The target was an Ig-like SoxY domain-containing protein from Gammaproteobacteria, and the sequence used may represent one domain of it.

Target sequence: MTMTRRNLIAKMLTLTGYTLTLAFSKTGLANWMANDFRRQTLDSTLSQLFPEQTLLETNKINLKLPRIAENGSVVPITITSTIDNADTIYIFSEKNPVPLIAKFSLNPALETFIGARFKMQETCDVIVVLRADKQYYQTRQKVKVTLGGCGG

The binder was a minibinder of 91 residues, and every mutation described here descended from one parent.

Starting design: MLYFFLYVSVRDNDGDGDLYLEFYLKAKIESVPKEDEYDSLAKEFLKVLDVEVNSSMKPYEIGVAISEDEDFGDDDDFVYLEDLFKKLKED

Here is the predicted structure of the unmutated complex.
């Protein structure tokens, strides 16, 4: 540790010096957009979000997911990627009533990394879509759920 | 290598509901900030954060952690920033 406290703050501010638009209400960290989250099938959700887009399967998106989740109310996921210039990550759970869990718009100051815990209603695929340089990539992994999340 | 993690939890309905989602994002840092710098760092990361969730969900908690692990994802050692969250709601 050789940097002073003031120098660290300056470097962090410089790293986040890109133009930022906070689309939050006075309360929020997240931009709430109801129109993107609908009770529908995964296929309908993907068609709505990515009309006429090819989602290229890749092994460059790394998903750390349990093979078996004993409690579907808190399923952990870690997403990393070696794809350069990733700007957006989507998380889906195939059999949830609302398959889209969250959409993350990344800034170059952030690592291409999402850690999360979310609900899965039942055994199904977890799908991750990543956008980089106007191309869409996907990978998926099945998670077995023994006790589903409540609240269907 | 040191990482700064920003943690956010999101609950369904007015904060009394079940946890809907929690997530953490990370950035590389060169040295450990003091705890009195956490609010400023969190505010800078919140300026770059754009996360969309179902509109019936509300953010609930904000926390910060510093770690040498890339996979630091357990909620051990997060320092929760209750005052920052209240200040953000008031603005």

Nothing reported here was measured at the bench: the structures and the effects on binding were all computational predictions.

The site on the target had two main parts. The first was a pair of strands, I101 to L106 and F113 to F118, with a loop from N107 to E111 between them. The second was a stretch of N-terminal segments rich in greasy side chains, among them L13, L20, L22, F24 and L29, with W32 and F37 nearby. Positive charge was supplied by K103, R117 and K119 of the target.

In the starting model, strand 2 of the binder ran beside the second target strand. Backbone hydrogen bonds joined binder E22 to target R117, Y24 to G115 and K26 to E111. Strand 3 of the binder paired similarly with the first target strand, through D50 to S105 and E52 to K103. Between these strands, helix 1 of the binder placed L41, F45, L46 and V48 against the target's loops.

The first mutant carried K89->E, in helix 2 near the C-terminus of the binder. It seemed that this mutation left predicted affinity for the target roughly where it was. Neither the lysine nor the glutamate had a steady contact with the target, so even a reversal of charge had little to act upon. The pose shifted somewhat, and binder V53 lost its contact with target W32. The mutation was not carried forward.

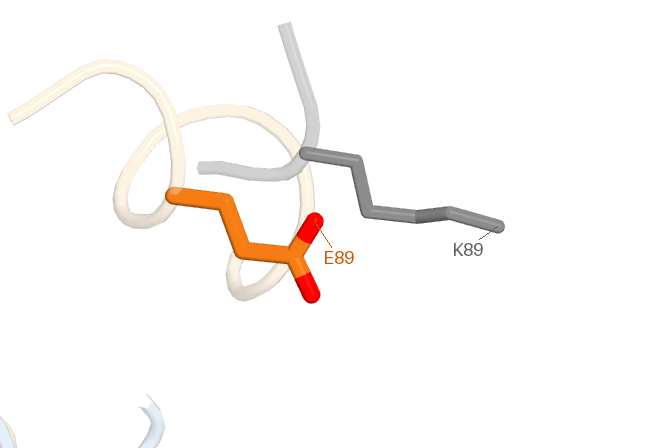
Close-up of K89->E, with the old side chain in gray and the new one in orange; no target residue (blue in these views) is close enough to be drawn. Throughout, dashed lines are the polar contacts of just the one model drawn; some don't hold up in repeat predictions, and the text doesn't count them.

The second mutant combined F23->H, in the middle of strand 2, with D36->E, in helix 1 of the binder. Following these mutations, the binder was predicted to bind the target far less tightly than the best design so far. F23 had rested against F104 and A116 of the target, whereas binder D36 had made no steady contact. The model of the mutant was too uncertain for its new contacts to be read. Histidine is more polar than phenylalanine and probably suited this greasy pocket poorly, although the two mutations were not separated. Neither was kept.

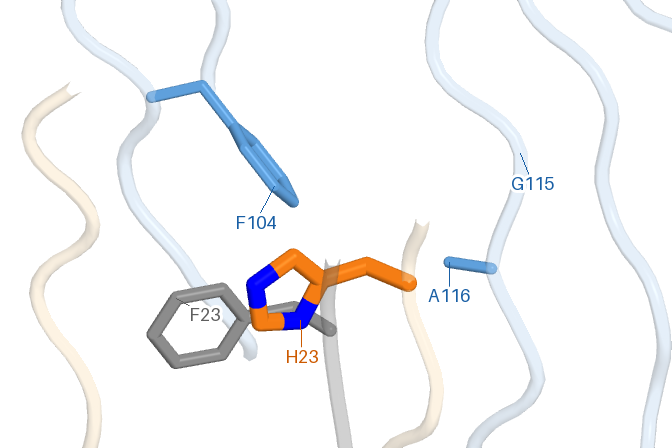
Close-up of F23->H, with target residues F104, G115 and A116.

Next came A27->N, in strand 2, together with E44->K, in helix 1. Introducing the pair into the binder lowered its predicted affinity for the target. Residue 27 lay at the margin of target A109 and E111 both before and after the change. E44, by contrast, had lain against target T16, and the lysine that replaced it found no steady partner. The contact between binder P59 and target W32 also disappeared as the pose moved. The lost contacts agree with the weaker prediction, but they do not show which mutation was responsible. The starting design was retained.

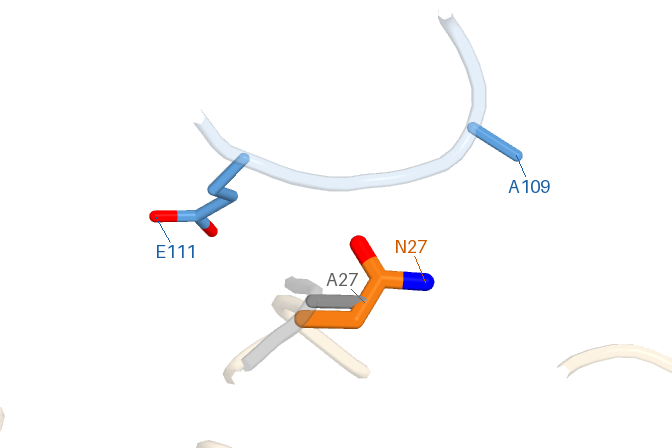
Close-up of A27->N, with target residues A109 and E111.

The mutant with I29->V and M57->R changed two loop positions of the binder. Its interaction with the target was predicted to keep about the strength of the best design so far. I29 had no steady contact, and valine, a slightly smaller side chain of the same greasy kind, had none either. M57 had also been free of the target, and the arginine only grazed G152 at the target's far C-terminal end. Such a marginal contact would not be expected to contribute much. Neither mutation was adopted.

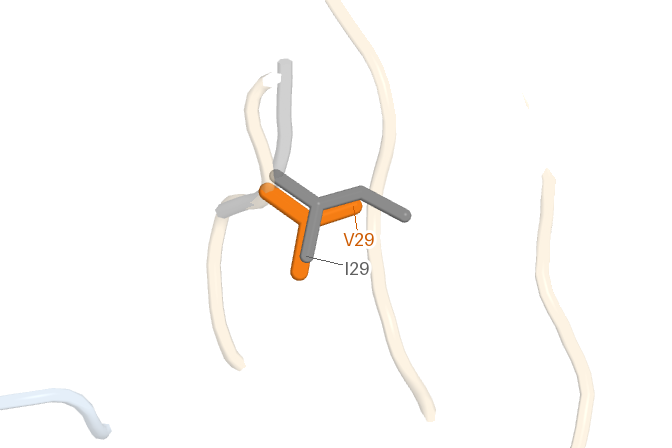
Close-up of I29->V; no target residue is close enough to be drawn.

E30->L, in a loop, was then joined with E52->N, in strand 3. Taken as a pair, these mutations appeared to be roughly binding-neutral in the prediction. E30 had lain against target K11, a contact that leucine did not replace. E52 had made a salt bridge and a backbone hydrogen bond with target K103, while also sitting close to the target's own D36, which carries the same charge. Asparagine kept only the contact with target F37. Because asparagine is uncharged, it gave up both the attraction to K103 and the repulsion from D36, and these losses may have offset one another. The pair was set aside.

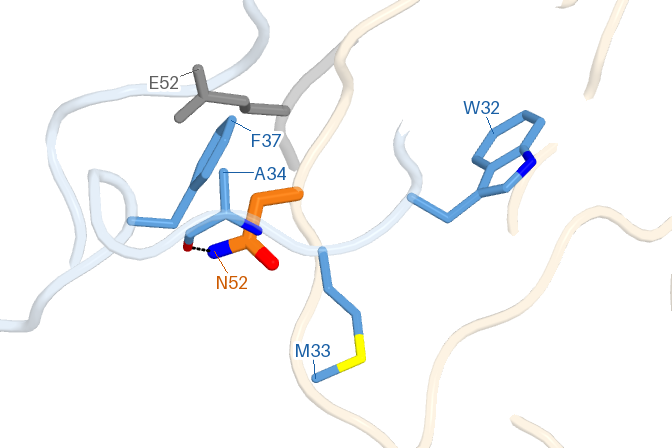
Close-up of E52->N, with target residues W32, M33, A34 and F37.

Position 23 of strand 2 was visited again, this time with F23->L alone. It seemed that this mutation left predicted affinity about where it was. The leucine still rested against target F104, but it no longer reached A116, and the neighboring Y24 of the binder lost its contact with F113. Leucine is smaller than phenylalanine but still nonpolar, which may be why the site tolerated it. Phenylalanine stayed in the design.

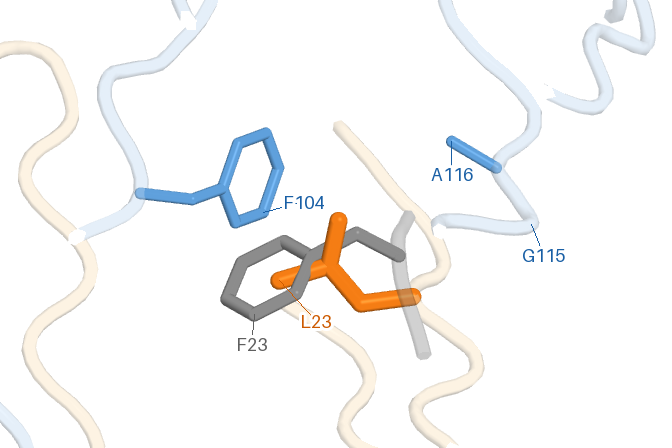
Close-up of F23->L, with target residues F104, G115 and A116.

The next mutant paired L25->F, in strand 2, with V48->L, at the end of helix 1. Following these mutations, the binder was predicted to bind the target more tightly, and both became part of the best design so far. L25 had lain against target L110; the phenylalanine instead reached F104 and I114. V48 had touched only N107, whereas the leucine covered N107 and L110 and gained a backbone hydrogen bond with N107. Elsewhere, K28 of the binder formed a salt bridge with target E111, while D50, V53 and P59 each lost a contact. Both new side chains were larger and nonpolar, and probably filled this greasy region more fully. The share due to each could not be assigned.

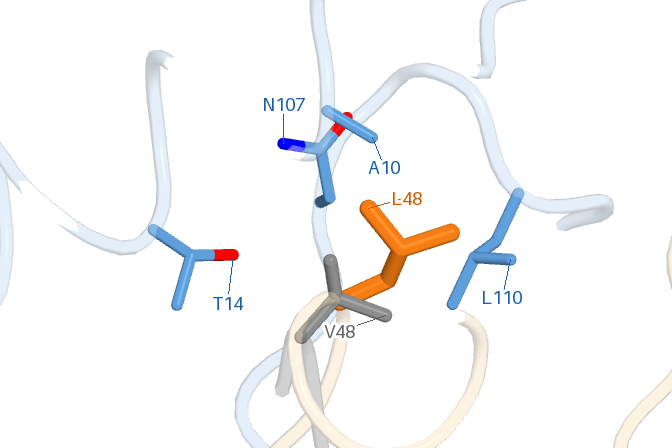
Close-up of V48->L, with target residues A10, T14, N107 and L110.

On this new background, L19->K, in the loop before strand 2, was combined with E30->I, in the loop after it. Introducing the two into the binder sharply lowered its predicted affinity for the target. L19 had only grazed target K119, and the lysine made no steady contact; residue 30 was free of the target in both forms. Away from the mutated positions, L48 lost its backbone hydrogen bond with N107 and L49 its contact with L110. Placing a second positive charge near K119 may have been unfavorable, though this remains a guess while the pair is unresolved. Both mutations were dropped.

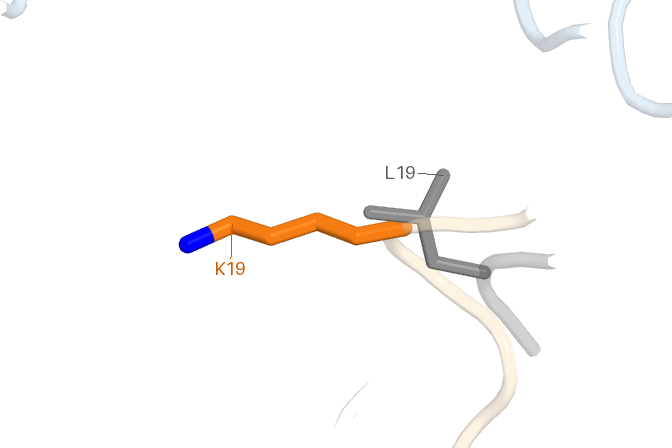
Close-up of L19->K; no target residue is close enough to be drawn.

S31->A, in a loop, and K47->V, in helix 1, were introduced together. The interaction made by this mutant was predicted to keep roughly the strength of the best design so far. Residue 31 touched nothing on the target in either form. K47 had lain against target T14, and the valine rested on T19 instead. One modest contact was thus exchanged for another, which is consistent with the small effect. The mutations were not retained.

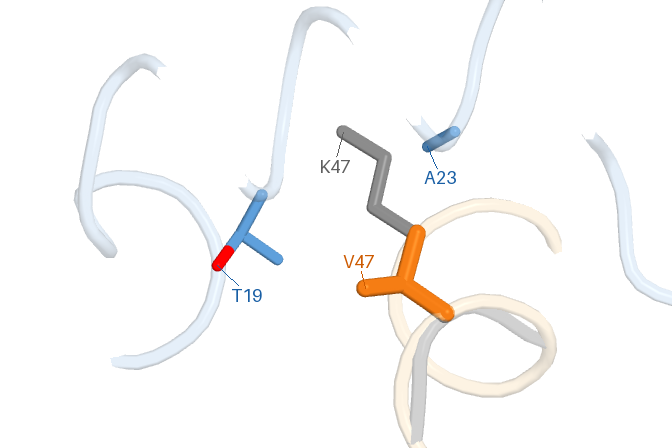
Close-up of K47->V, with target residues T19 and A23.

The next mutant carried D18->E, in the loop before strand 2, and F25->K, at the position recently changed to phenylalanine. Taken as a pair, these mutations appeared to disfavor binding strongly in the prediction. Residue 18 had no steady contact before or after. F25 had rested on target F104 and I114, while the lysine merely skimmed L110. Binder F5 and L21 also lost contacts with the target, and a salt bridge gained between K26 and E111 did not make up for them. A charged side chain is poorly matched to so nonpolar a surface, which probably explains part of the loss. F25 and D18 were kept.

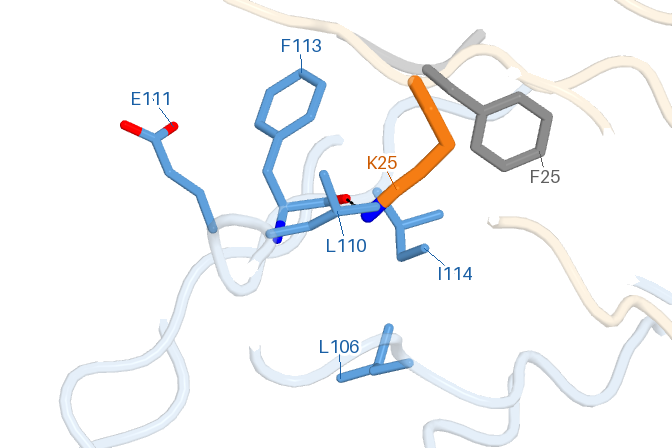
Close-up of F25->K, with target residues L106, L110, E111, F113 and I114.

Y20->F was a single mutation near the start of strand 2. It seemed to leave predicted affinity for the target higher, and it was carried forward. Beforehand, the tyrosine had lain only at the edge of target R117 and F118, having already lost the hydrogen bond to the backbone of I101 that it made in the starting model. The phenylalanine was no closer, grazing R117 alone. Removing a hydroxyl makes the ring less polar and may have eased its placement beside the target, but the contacts themselves do not account for the gain.

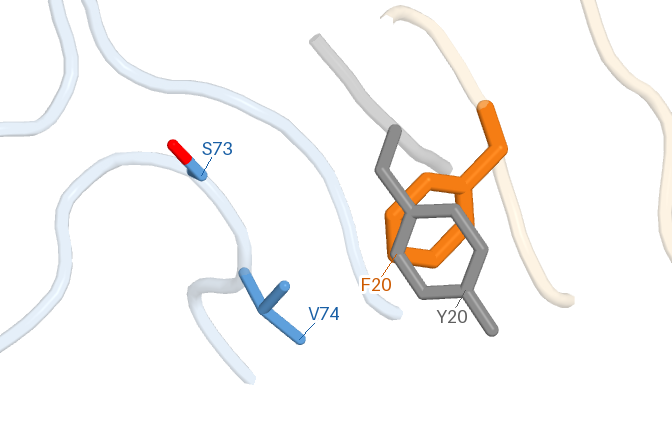
Close-up of Y20->F, with target residues S73 and V74.

E44->Q, in helix 1, was then combined with D50->G, in strand 3. Following these mutations, the binder was predicted to bind the target less tightly. Residue 44 had no steady contact in either form, and glycine at position 50 preserved the backbone hydrogen bond with target S105. The listed contacts therefore do not explain the loss. Glycine has no side chain and is unusually flexible, so it may have weakened the strand. The best design so far remained unchanged.

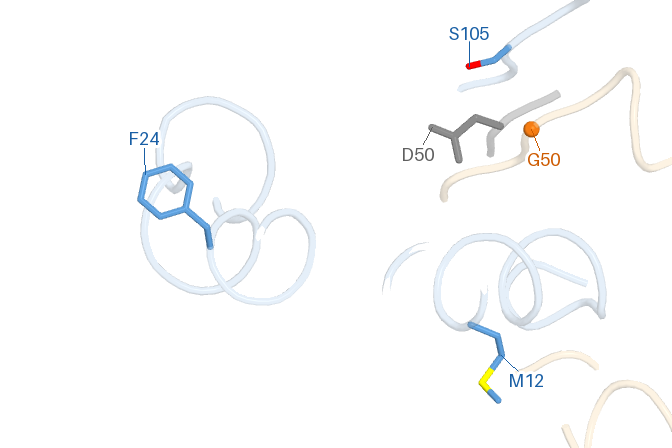
Close-up of D50->G, with target residues M12, F24 and S105.

E22->D, in strand 2, was joined with F45->M, in helix 1. Introducing the pair into the binder raised its predicted affinity for the target, and both mutations were carried forward. E22 had made a salt bridge with target R117; the shorter aspartate gave it up but kept the backbone hydrogen bond and its contact with the arginine. M45 rested against L110, as F45 had done. The larger change was at F20, which now lay against S73, R117 and F118, although L21, F23 and F25 each lost a contact. This better-buried aromatic ring may have contributed to the gain, but neither mutation can be credited alone.

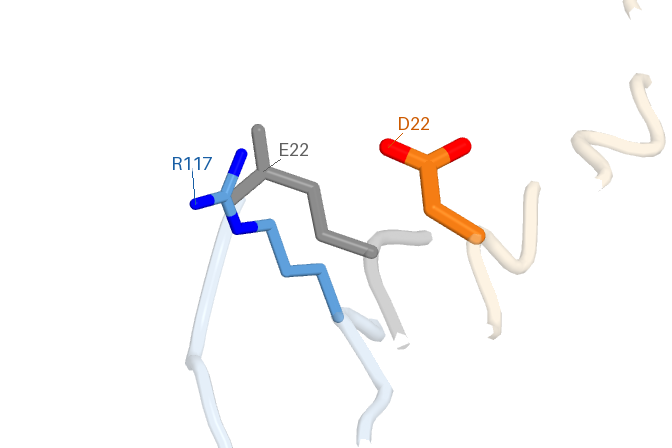
Close-up of E22->D, with target residue R117.

D91->E altered the last residue of the binder. The interaction made by this mutant was predicted to keep about the strength of the best design so far. The aspartate had no steady contact, and the glutamate, longer but equally charged, only brushed target S25. So slight a contact at the chain's end gave little reason to expect a change. D91 was retained.

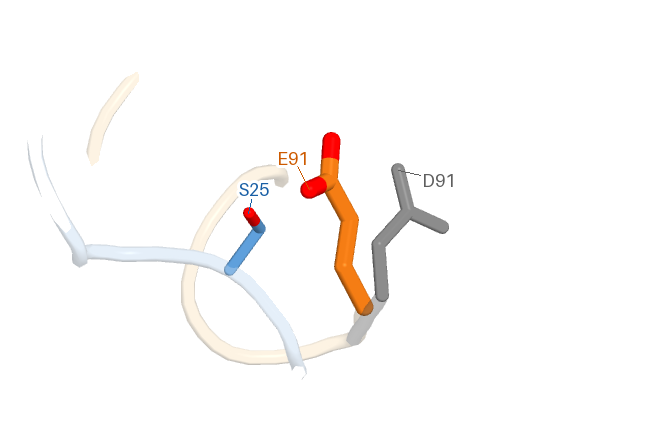
Close-up of D91->E, with target residue S25.

D50->G returned, now accompanied by N54->D in the loop after strand 3. Taken as a pair, these mutations appeared to disfavor binding in the prediction. The backbone hydrogen bond between residue 50 and target S105 again survived, and D54 made a firmer contact with F37 than N54 had. L21 and F23 also regained contacts. Against this, F20 lost its contacts with F118 and K119, and D18 lost the backbone hydrogen bond it had made to K119. Those losses may have outweighed the gains. Neither mutation was kept.

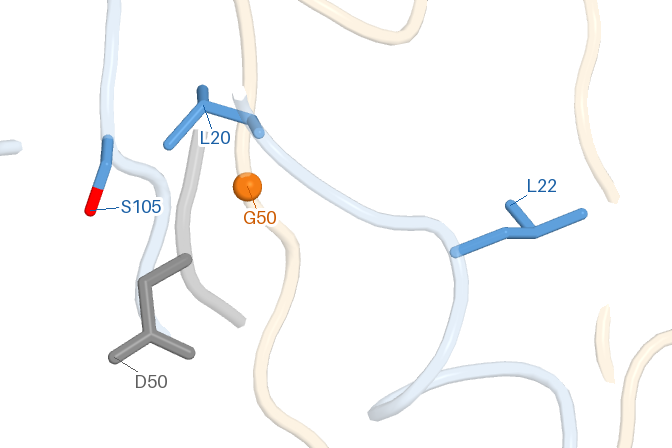
Close-up of D50->G, with target residues L20, L22 and S105.

E70->D was a single mutation in a loop on the binder. It seemed to leave predicted affinity roughly where it was. Both side chains carried the same charge and only skirted target F113, so shortening one by a single carbon had little to disturb. E70 remained in place.

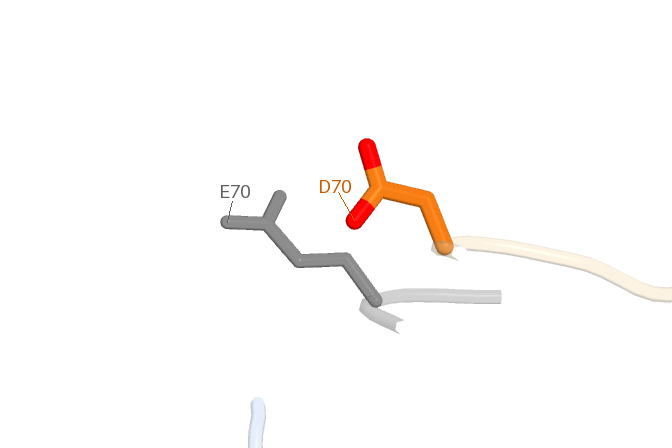
Close-up of E70->D; no target residue is close enough to be drawn.

D71->S changed the neighboring loop residue. Following this mutation, the binder was predicted to bind the target about as tightly as the best design so far. D71 had made a salt bridge with target K64 and a hydrogen bond to T78, and had rested on T78 and F113. The serine, small and uncharged, kept none of these. The contacts would have suggested a loss, and they do not explain why none was predicted. The aspartate was retained.

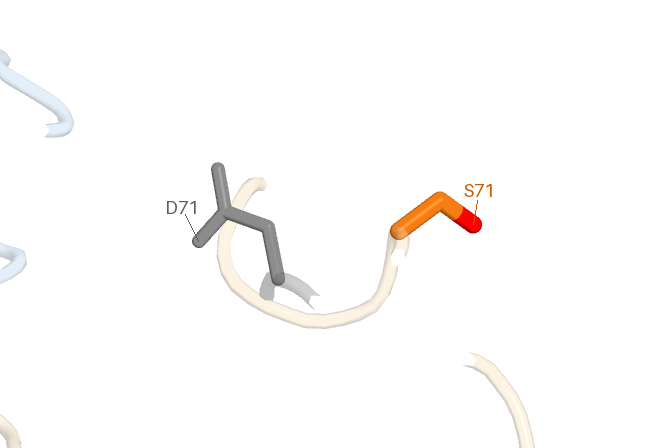
Close-up of D71->S; no target residue is close enough to be drawn.

The best design overall was therefore the mutant that introduced E22->D + F45->M, which also carried L25->F, V48->L and Y20->F from earlier steps. It was predicted to bind far better than the starting design, with a confidently modelled interface.

Final design: MLYFFLYVSVRDNDGDGDLFLDFYFKAKIESVPKEDEYDSLAKEMLKLLDVEVNSSMKPYEIGVAISEDEDFGDDDDFVYLEDLFKKLKED

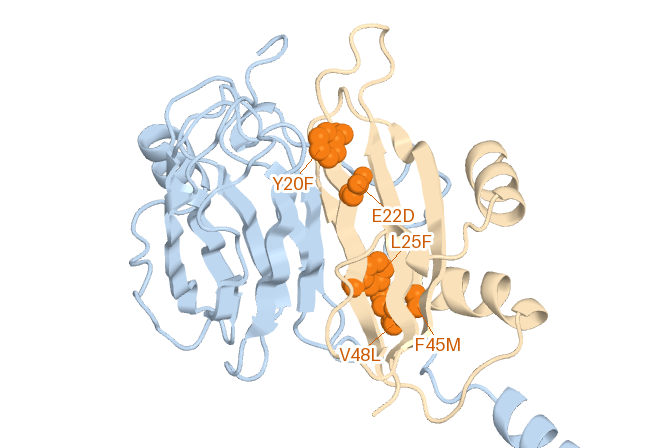
The whole final complex, with the target in pale blue, the binder in pale orange and the side chains that differ from the start as orange spheres.

Taken together, the predictions favored a binder that laid strand 2 along target residues E111 to R117 and strand 3 along K103 to S105, with nonpolar side chains filling the space around F104 and L110. Position 23 called for a nonpolar side chain: phenylalanine and leucine performed alike, while histidine appeared in a much weaker pair. Position 25 seemed to want a large nonpolar residue, since phenylalanine came with a gain and lysine with a large loss, each alongside another mutation. Leucine at 48 and methionine at 45 both suited the surface near L110, again with shared credit. At position 20, phenylalanine was favored over tyrosine, and this was the one gain traced to a single mutation.

Charge was useful but not always essential. Aspartate at 22 was compatible with a better prediction despite the lost salt bridge to R117, while the losses of charge at 52, beside a second mutation, and at 71 were tolerated. The predictions advised against glycine at 50, which was present in two weaker pairs, and urged caution over lysine at 19 and over replacing E44, though none of these was tested alone. Conservative changes at 70 and 91, and even a charge reversal at 89, mattered little. Effort would be better spent on the strands and the nonpolar face of helix 1 than on those outlying positions.